A tryptophan on a β-strand is the landmark of this site on the ribosomal silencing factor RsfS from an Acetobacteraceae bacterium. Around it, strands, loops and a helical stretch present a mix of aromatic, aliphatic and acidic side chains. The binder is a nanobody (VHH), numbered sequentially along its chain rather than by an antibody scheme. Every structure and effect described here is computed from a model of the interface, and none is measured.

Target sequence: MTENKYTLALDERIAKIEESLDDDKALDIVTLDIGKQSNFAQRMIVAVGESQRQLVAMAYHLKSLFKEWNETSSIEGLEVESGWIVLDGGDIVIHLLLPEKRELYSIEKIWSAAFDKGSVEVVEG

Starting nanobody: QVQLVETGGGLVQPGGSLRLSCTASGDSFRAYEVTWYRQAPGKQRELVAVISNMGGETNYTDSVRGRFTISRDNTKNMVYLQMNSLKPEDTAVYYCNVVPGDSWGQGTQVTVSS

Predicted starting complex, target first:
Amino acid sequence: MTENKYTLALDERIAKIEESLDDDKALDIVTLDIGKQSNFAQRMIVAVGESQRQLVAMAYHLKSLFKEWNETSSIEGLEVESGWIVLDGGDIVIHLLLPEKRELYSIEKIWSAAFDKGSVEVVEG
Amino acid sequence: QVQLVETGGGLVQPGGSLRLSCTASGDSFRAYEVTWYRQAPGKQRELVAVISNMGGETNYTDSVRGRFTISRDNTKNMVYLQMNSLKPEDTAVYYCNVVPGDSWGQGTQVTVSS
Repeated sequence: MTENKYTLALDERIAKIEESLDDDKALDIVTLDIGKQSNFAQRMIVAVGESQRQLVAMAYHLKSLFKEWNETSSIEGLEVESGWIVLDGGDIVIHLLLPEKRELYSIEKIWSAAFDKGSVEVVEG
Repeated sequence: QVQLVETGGGLVQPGGSLRLSCTASGDSFRAYEVTWYRQAPGKQRELVAVISNMGGETNYTDSVRGRFTISRDNTKNMVYLQMNSLKPEDTAVYYCNVVPGDSWGQGTQVTVSS
């Protein structure tokens, strides 16, 4: 059972994250409900940026947002030419990818393919 | 599907230590959580430990809490289970698996015996 350790309601935090990504010109923002499949997270957000620099900017803006909420977050994939940044905010995991990496890794499909264990909803941003 | 290979098992005396490794195939490893399970003869497979995509969260079954530590290195596609203060009841075949996923490898045998 997940205890509510967060300052804002989940859907409110999701909306603010989507707004931050939209402000940074992210494309194809998708939010998945992964709570039945994940041991830790309730939501996964996938979004596309057109350059590593844009992905990095998006990631740091999101980290600042988590800091505003007094919530920890961690980032992997900041290195040059990564093309895939993951931000782990606990109950929300965010994947920021270049277009070719989103296609190659199929993050959305991986978690959607496990759908028989629970519901996965796609929310367009 | 991610393919997983477990290594590092062996025979050890009570009180000893072992470090198990789980090597994952593919380039999308950090999209997955990883779970260690174990199965002793005549028993159902049981959860041992779980680690989040990037290692920020972990959890353990009560019987190993404080003795076992799960960790991961996404740059090497590796997950580890450090097992300390081993007891005969820890004897089992240990498996790693990804979440989401249901691909089981051969496992690695851990035997704790005098």

That tryptophan is the target's W84, and the nanobody's CDR1 lies across it, also reaching the target's Y105, I107, I110 and W111. CDR2 covers the target's F40 and a patch of strand that includes E76 and V86, while CDR3 rests beside I110 and W111. Each step makes one change to the parent, the best design up to that point.

## Step 1: D27→F

D27→F, in CDR1, is predicted to be strongly deleterious. The binder's aspartate lies against the target's Y105. A phenylalanine might in principle stack on that tyrosine, but it makes no consistent contact with the target, and the neighboring binder residue S28 loses Y105 too. A new contact between the binder's V99 and the target's W111 does not compensate.

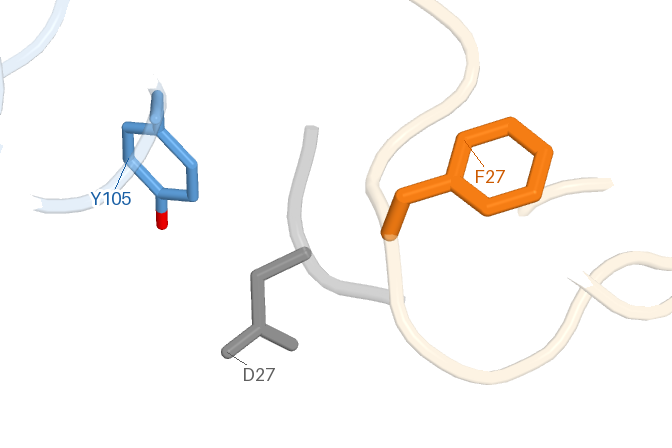
D27→F beside the target's Y105, with the old side chain in gray, the new one in orange and target residues in blue. Only one of the repeated predictions is pictured each time, with dashes for its possible hydrogen bonds; the text goes by what most predictions agree on, which may be fewer bonds.

## Step 2: P100→Y

In CDR3, P100→Y is expected to reduce affinity. The proline sits against the target's I110, W111 and A114. The tyrosine instead meets W84, H95, L97, Y105 and I107, with the nanobody bound in a different pose. These partners suit an aromatic ring, but reaching them seems to cost the original arrangement.

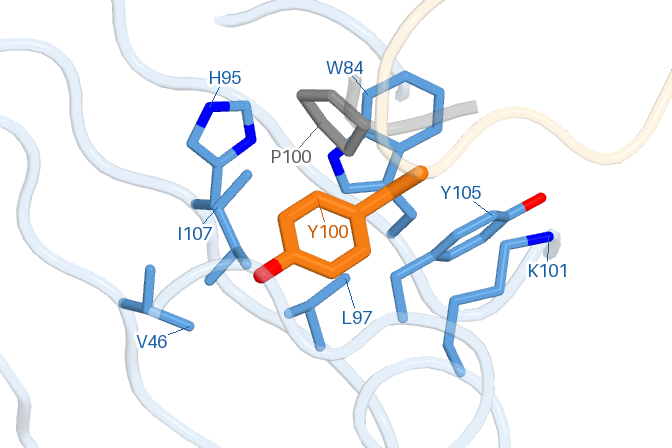
P100→Y near the target's W84, H95, L97, Y105 and I107, with the old binder laid onto the new pose.

## Step 3: R30→H

R30→H is predicted to weaken binding severely. This CDR1 arginine lies along the target's W84 and V86 and hydrogen-bonds to the backbone of W84. With histidine, the complex cannot be modelled reliably. A short, rigid ring may be a poor substitute for a chain that can bend to follow the surface.

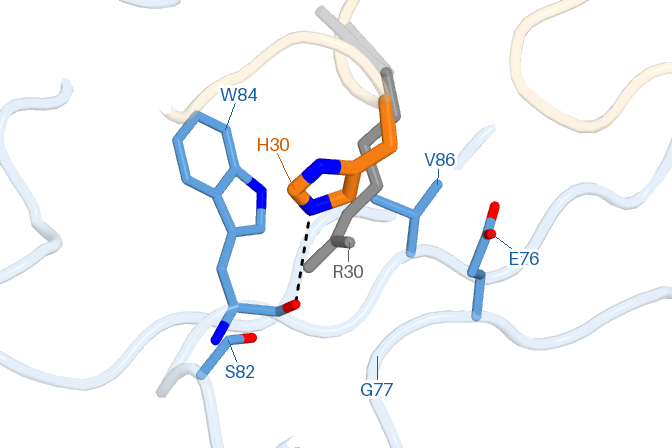
R30→H with the target's E76, G77, S82, W84 and V86.

## Step 4: R30→W

R30→W is expected to reduce affinity. The tryptophan still touches the target's W84 and adds Y105, but gives up V86 and the backbone hydrogen bond. In CDR2, the binder's M54 also loses the target's S74 and I75, which suggests that accommodating the large ring disturbs the adjacent loop's fit.

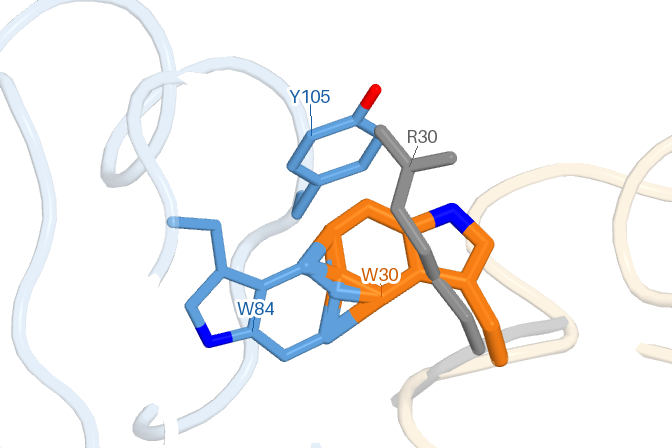
R30→W by the target's W84 and Y105, with the old binder laid onto the new pose.

## Step 5: I51→D

The CDR2 change I51→D is predicted to be highly deleterious. The isoleucine only grazes the target's F40, yet the variant has no dependable binding pose, so lost contact explains little. In nanobodies this residue usually faces inward, and burying a charge there could unsettle the loop.

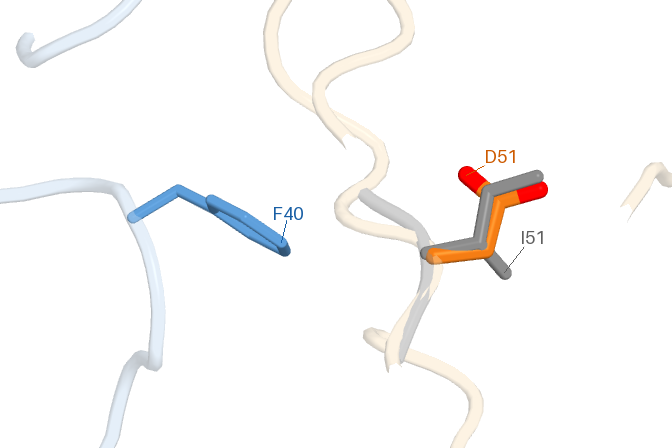
I51→D near the target's F40, with the variant laid onto the parent's pose.

## Step 6: A31→R

A large loss of affinity is expected from A31→R. This CDR1 alanine nestles against the target's W84 and I107, and its backbone hydrogen-bonds to W111. The arginine variant cannot be placed with confidence. A methyl group lets the backbone approach these hydrophobic residues closely, and there is probably no room for a long, charged side chain.

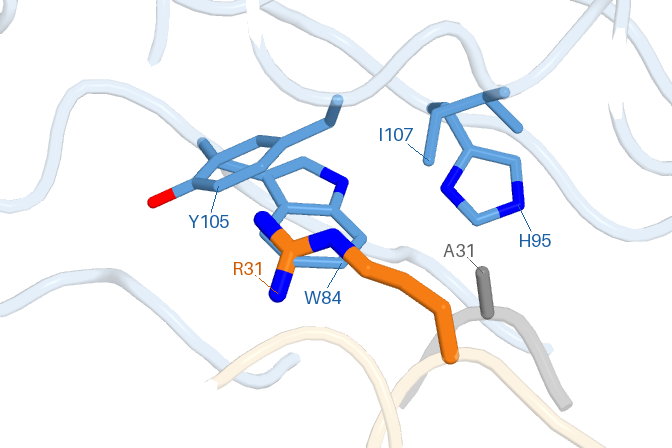
A31→R among the target's W84, H95, Y105 and I107, with the variant laid onto the parent's pose.

## Step 7: D27→M

D27→M is predicted to weaken binding greatly. Methionine is more flexible than phenylalanine, but it too fails to hold the aspartate's contact with the target's Y105. The pose shifts, and the binder's S28 again parts from that tyrosine. The small, charged aspartate may help shape this stretch of CDR1 in a way that neither hydrophobic residue can.

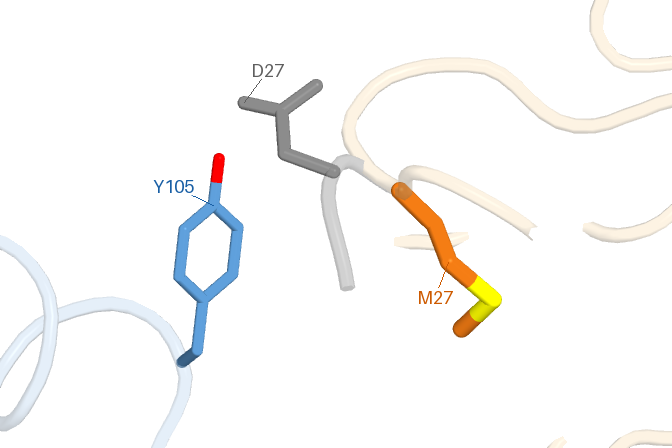
D27→M with the target's Y105.

## Step 8: R30→Y

R30→Y is expected to reduce affinity sharply. The tyrosine keeps the target's V86 and the hydrogen bond to the W84 backbone, reaches E76 and G77, and adds a hydrogen bond to S82. However, it no longer lies against W84, and the binder's M54 loses the target's I75. The extra polar contact appears to be worth less than the fit it displaces.

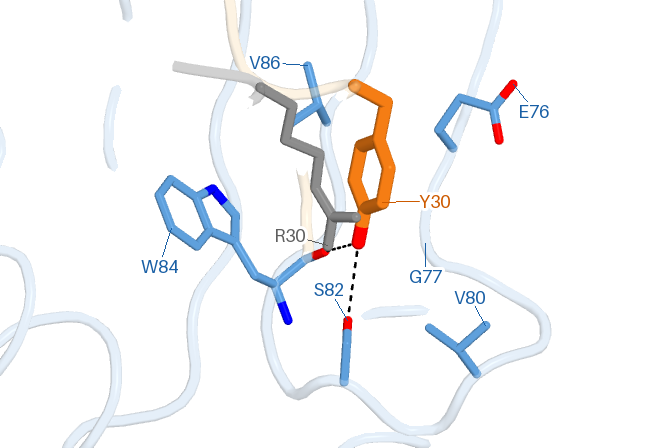
R30→Y amid the target's E76, G77, V80, S82, W84 and V86.

## Step 9: P100→W

P100→W is predicted to be deleterious. The pose shifts as the tryptophan trades the proline's partners on the target, I110, W111 and A114, for V46, W84, H95, L97, Y105 and I107, with backbone hydrogen bonding to K101. As with tyrosine, a broader set of contacts brings no benefit. The compact proline, which also stiffens CDR3, seems better matched to this pose.

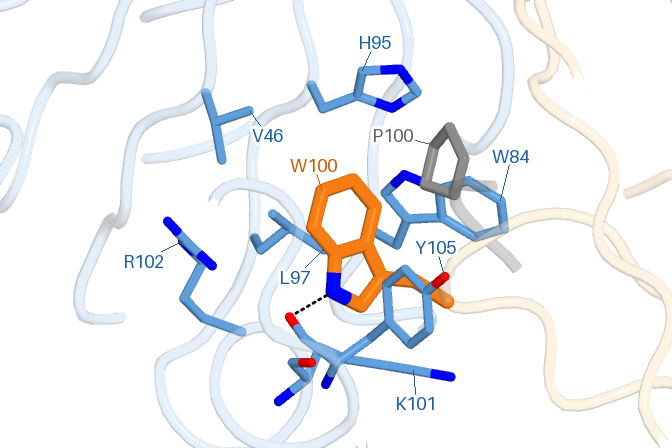
P100→W near the target's W84, H95, L97, K101 and Y105, with the old binder laid onto the new pose.

## Step 10: S28→T

S28→T, in CDR1, is predicted to strengthen binding. The serine touches the target's W84 and Y105, whereas the threonine touches only Y105, so the contacts alone do not explain the gain. Threonine keeps the hydroxyl and adds a methyl group, which may sit better against the tyrosine or restrain the loop. This variant becomes the parent.

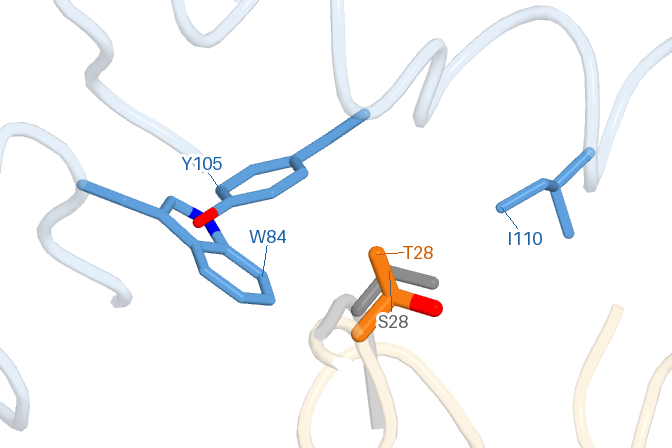
S28→T with the target's W84, Y105 and I110.

## Step 11: M54→L

M54→L, in CDR2, is expected to enhance affinity. Leucine keeps exactly the methionine's partners on the target's strands: S74, I75, E76, V86 and D88. The advantage may therefore lie in the quality of the fit, since a branched, less flexible side chain can cover the same patch while giving up less freedom. The change is carried forward alongside T28.

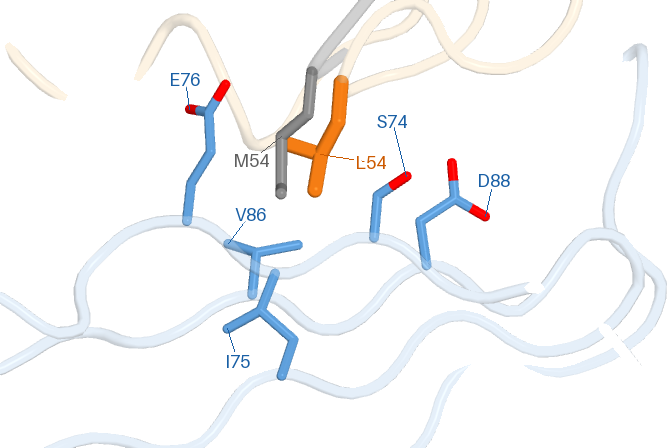
M54→L against the target's S74, I75, E76, V86 and D88.

## Step 12: R30→L

R30→L is predicted to be neutral. In this parent the arginine lies against the target's E76, W84 and V86, and leucine preserves that packing while dropping the hydrogen bond to the W84 backbone. The pose shifts, and the binder's A31 regains a contact with the target's I107 that the parent lacks.

Leucine does without the hydrogen bond, while tyrosine kept it and fared far worse, albeit in an earlier parent. The likely requirement is thus a non-aromatic chain that covers both W84 and V86. With no gain from leucine, the parent retains R30.

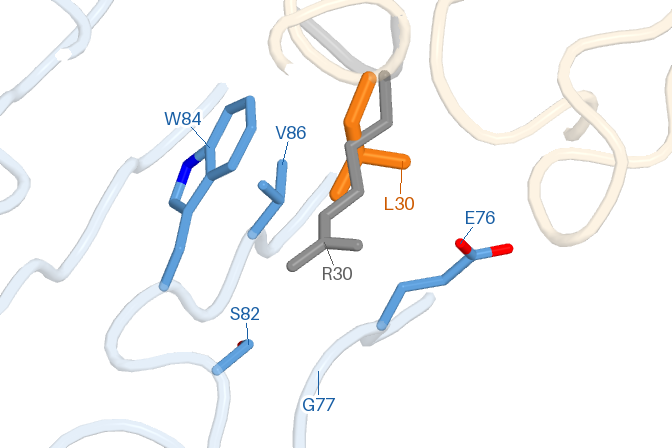
R30→L with the target's E76, G77, S82, W84 and V86.

## Step 13: Y32→R

The CDR1 change Y32→R is predicted to be strongly deleterious. The tyrosine rests on the target's I110, and with arginine no credible pose emerges. A flat ring is a natural cover for an isoleucine, and a mobile, charged side chain probably cannot do the same job.

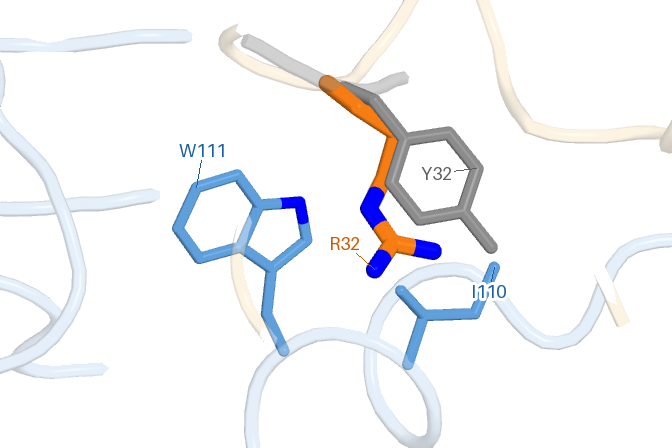
Y32→R near the target's I110 and W111, with the variant laid onto the parent's pose.

## Step 14: S52→G

S52→G is expected to reduce affinity substantially. This CDR2 serine contacts the target's F40, as do the binder's E33, V50 and E57. The glycine variant's placement is too uncertain to interpret. Removing the side chain could leave a gap beside the ring or make the loop too mobile.

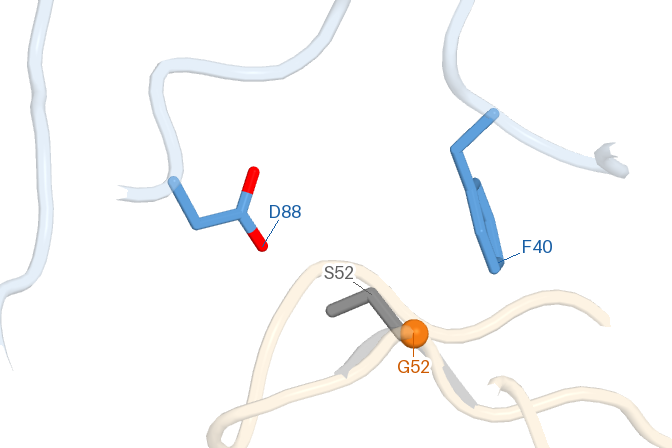
S52→G by the target's F40 and D88, with the variant laid onto the parent's pose.

## Step 15: S52→V

S52→V is predicted to weaken binding drastically. Valine might seem a better partner than serine for the target's F40, but the model finds no reliable arrangement for it. Since both a smaller and a larger residue fare badly, the position may need serine's particular size, its hydroxyl, or both.

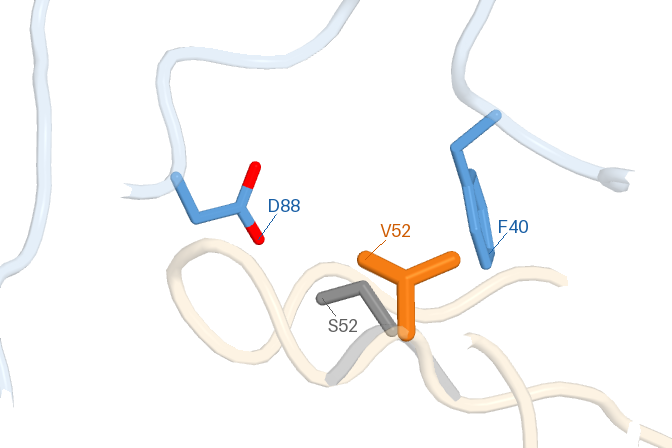
S52→V by the target's F40 and D88, with the variant laid onto the parent's pose.

## Step 16: S52→P

With S52→P, the predicted effect is strongly deleterious. The serine's contact with the target's F40 again gives way to an uncertain pose. Proline restricts the backbone and removes its amide hydrogen, which could distort CDR2. Like glycine and valine, it also lacks a hydroxyl, although no hydrogen bond from this serine to the target is seen.

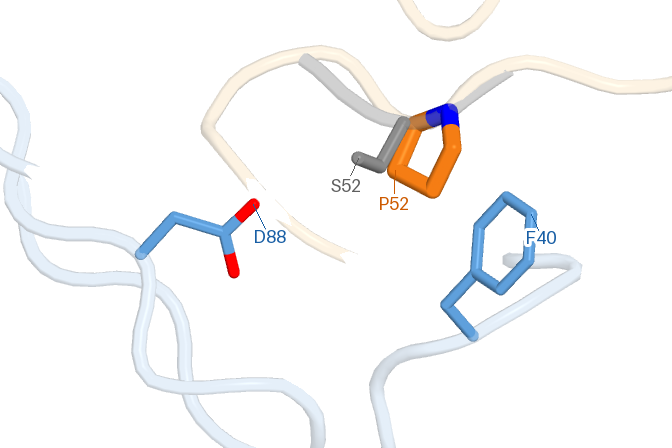
S52→P by the target's F40 and D88, with the variant laid onto the parent's pose.

## Step 17: D27→F

D27→F, now in the parent carrying T28 and L54, is expected to reduce affinity greatly. The phenylalanine finds no lasting partner in place of the target's Y105, the pose shifts, and the binder's T28 loses Y105 just as S28 did. The repeat suggests that position 28 relies on its neighbor to stay against the tyrosine.

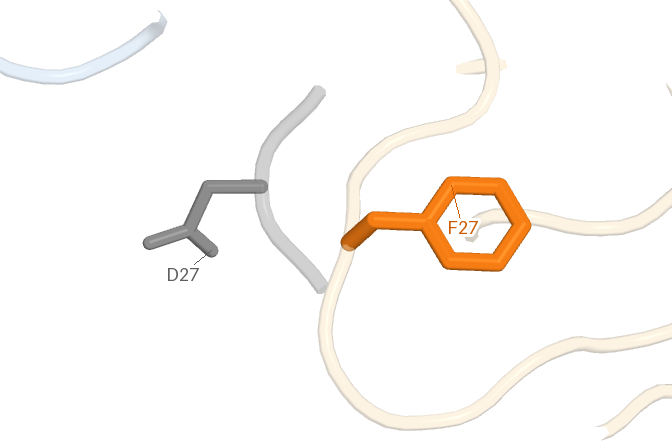
D27→F with the old binder laid onto the new pose and no target residue close enough to be drawn.

## Step 18: E33→S

E33→S, in CDR1, is predicted to weaken binding severely. The glutamate hydrogen-bonds to the target's S38 and N39, including the N39 backbone, and lies against those residues as well as F40 and W111. The serine variant yields no trustworthy pose. Serine is polar, but it is uncharged and probably too short to maintain this network.

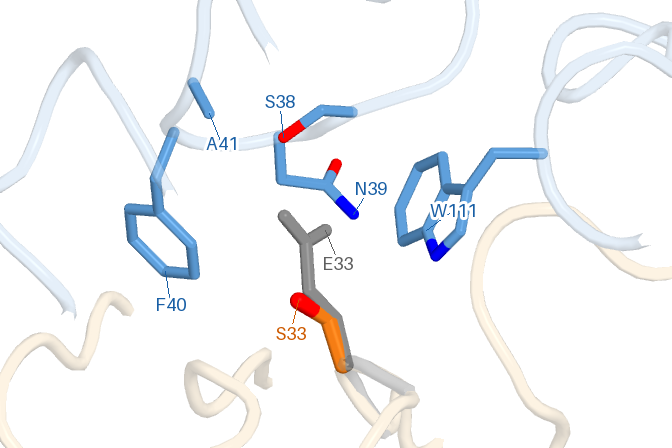
E33→S with the target's S38, N39, F40, A41 and W111, the variant laid onto the parent's pose.

## Step 19: A31→I

A31→I is predicted to be highly deleterious. In this parent the alanine touches the target's W84 and keeps its backbone hydrogen bond to W111. Isoleucine matches the hydrophobic surroundings, yet leaves the complex as uncertain as arginine did. That points to bulk as the problem, regardless of charge.

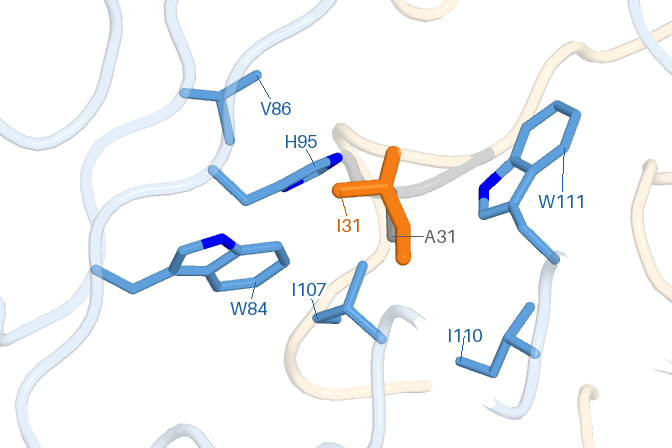
A31→I among the target's W84, V86, H95, I107, I110 and W111, with the variant laid onto the parent's pose.

## The resulting design

The best design overall carries S28→T and M54→L. It is expected to bind more strongly than the starting nanobody, and its interface is modelled with moderate confidence.

Final nanobody: QVQLVETGGGLVQPGGSLRLSCTASGDTFRAYEVTWYRQAPGKQRELVAVISNLGGETNYTDSVRGRFTISRDNTKNMVYLQMNSLKPEDTAVYYCNVVPGDSWGQGTQVTVSS

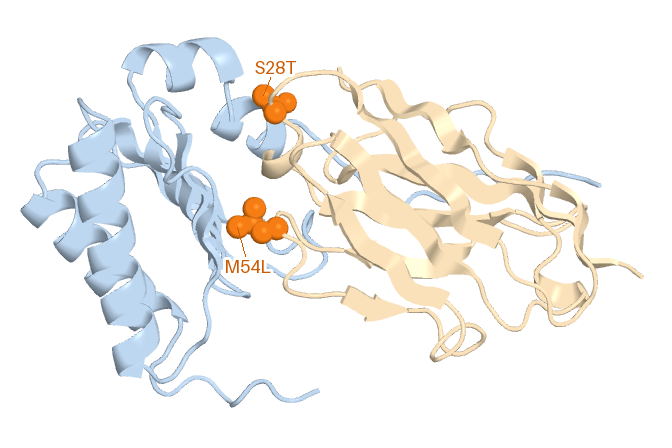
The final complex, with the target in pale blue, the binder in pale orange and the side chains that differ from the start as orange spheres.

## What this target wants

The predictions favor a close-fitting CDR1 that spans the target's aromatic residues. Against the target's Y105, they prefer aspartate at binder position 27 and threonine at 28. Over the target's W84 and V86, position 30 suits a non-aromatic chain, either arginine or leucine. Position 31 appears to need alanine's small size, which leaves its backbone within reach of the target's W111. The binder's Y32 supplies a ring for the target's I110, and E33 provides a long hydrogen-bond acceptor for the target's S38 and N39.

In CDR2, the predictions favor a hydrophobic I51, serine at 52 beside the target's F40, and leucine at 54 over the strand patch around the target's I75 and V86. In CDR3 they favor the compact P100 against the target's I110 and W111. The binder's V50 and E57 also touch the target's F40, V99 touches W111, and the framework residue N74 hydrogen-bonds to the target's E76, but these positions remain untested.

The predictions argue against large hydrophobic residues at binder position 27, aromatic rings at 30 or 100, added bulk at 31, a charge at 32 or 51, a shorter side chain at 33, and glycine, valine or proline at 52. Although the site is rich in aromatic residues, every aromatic substitution tried is predicted to weaken binding, even when it adds contacts. The modelled gains come from conservative changes at positions already touching the target.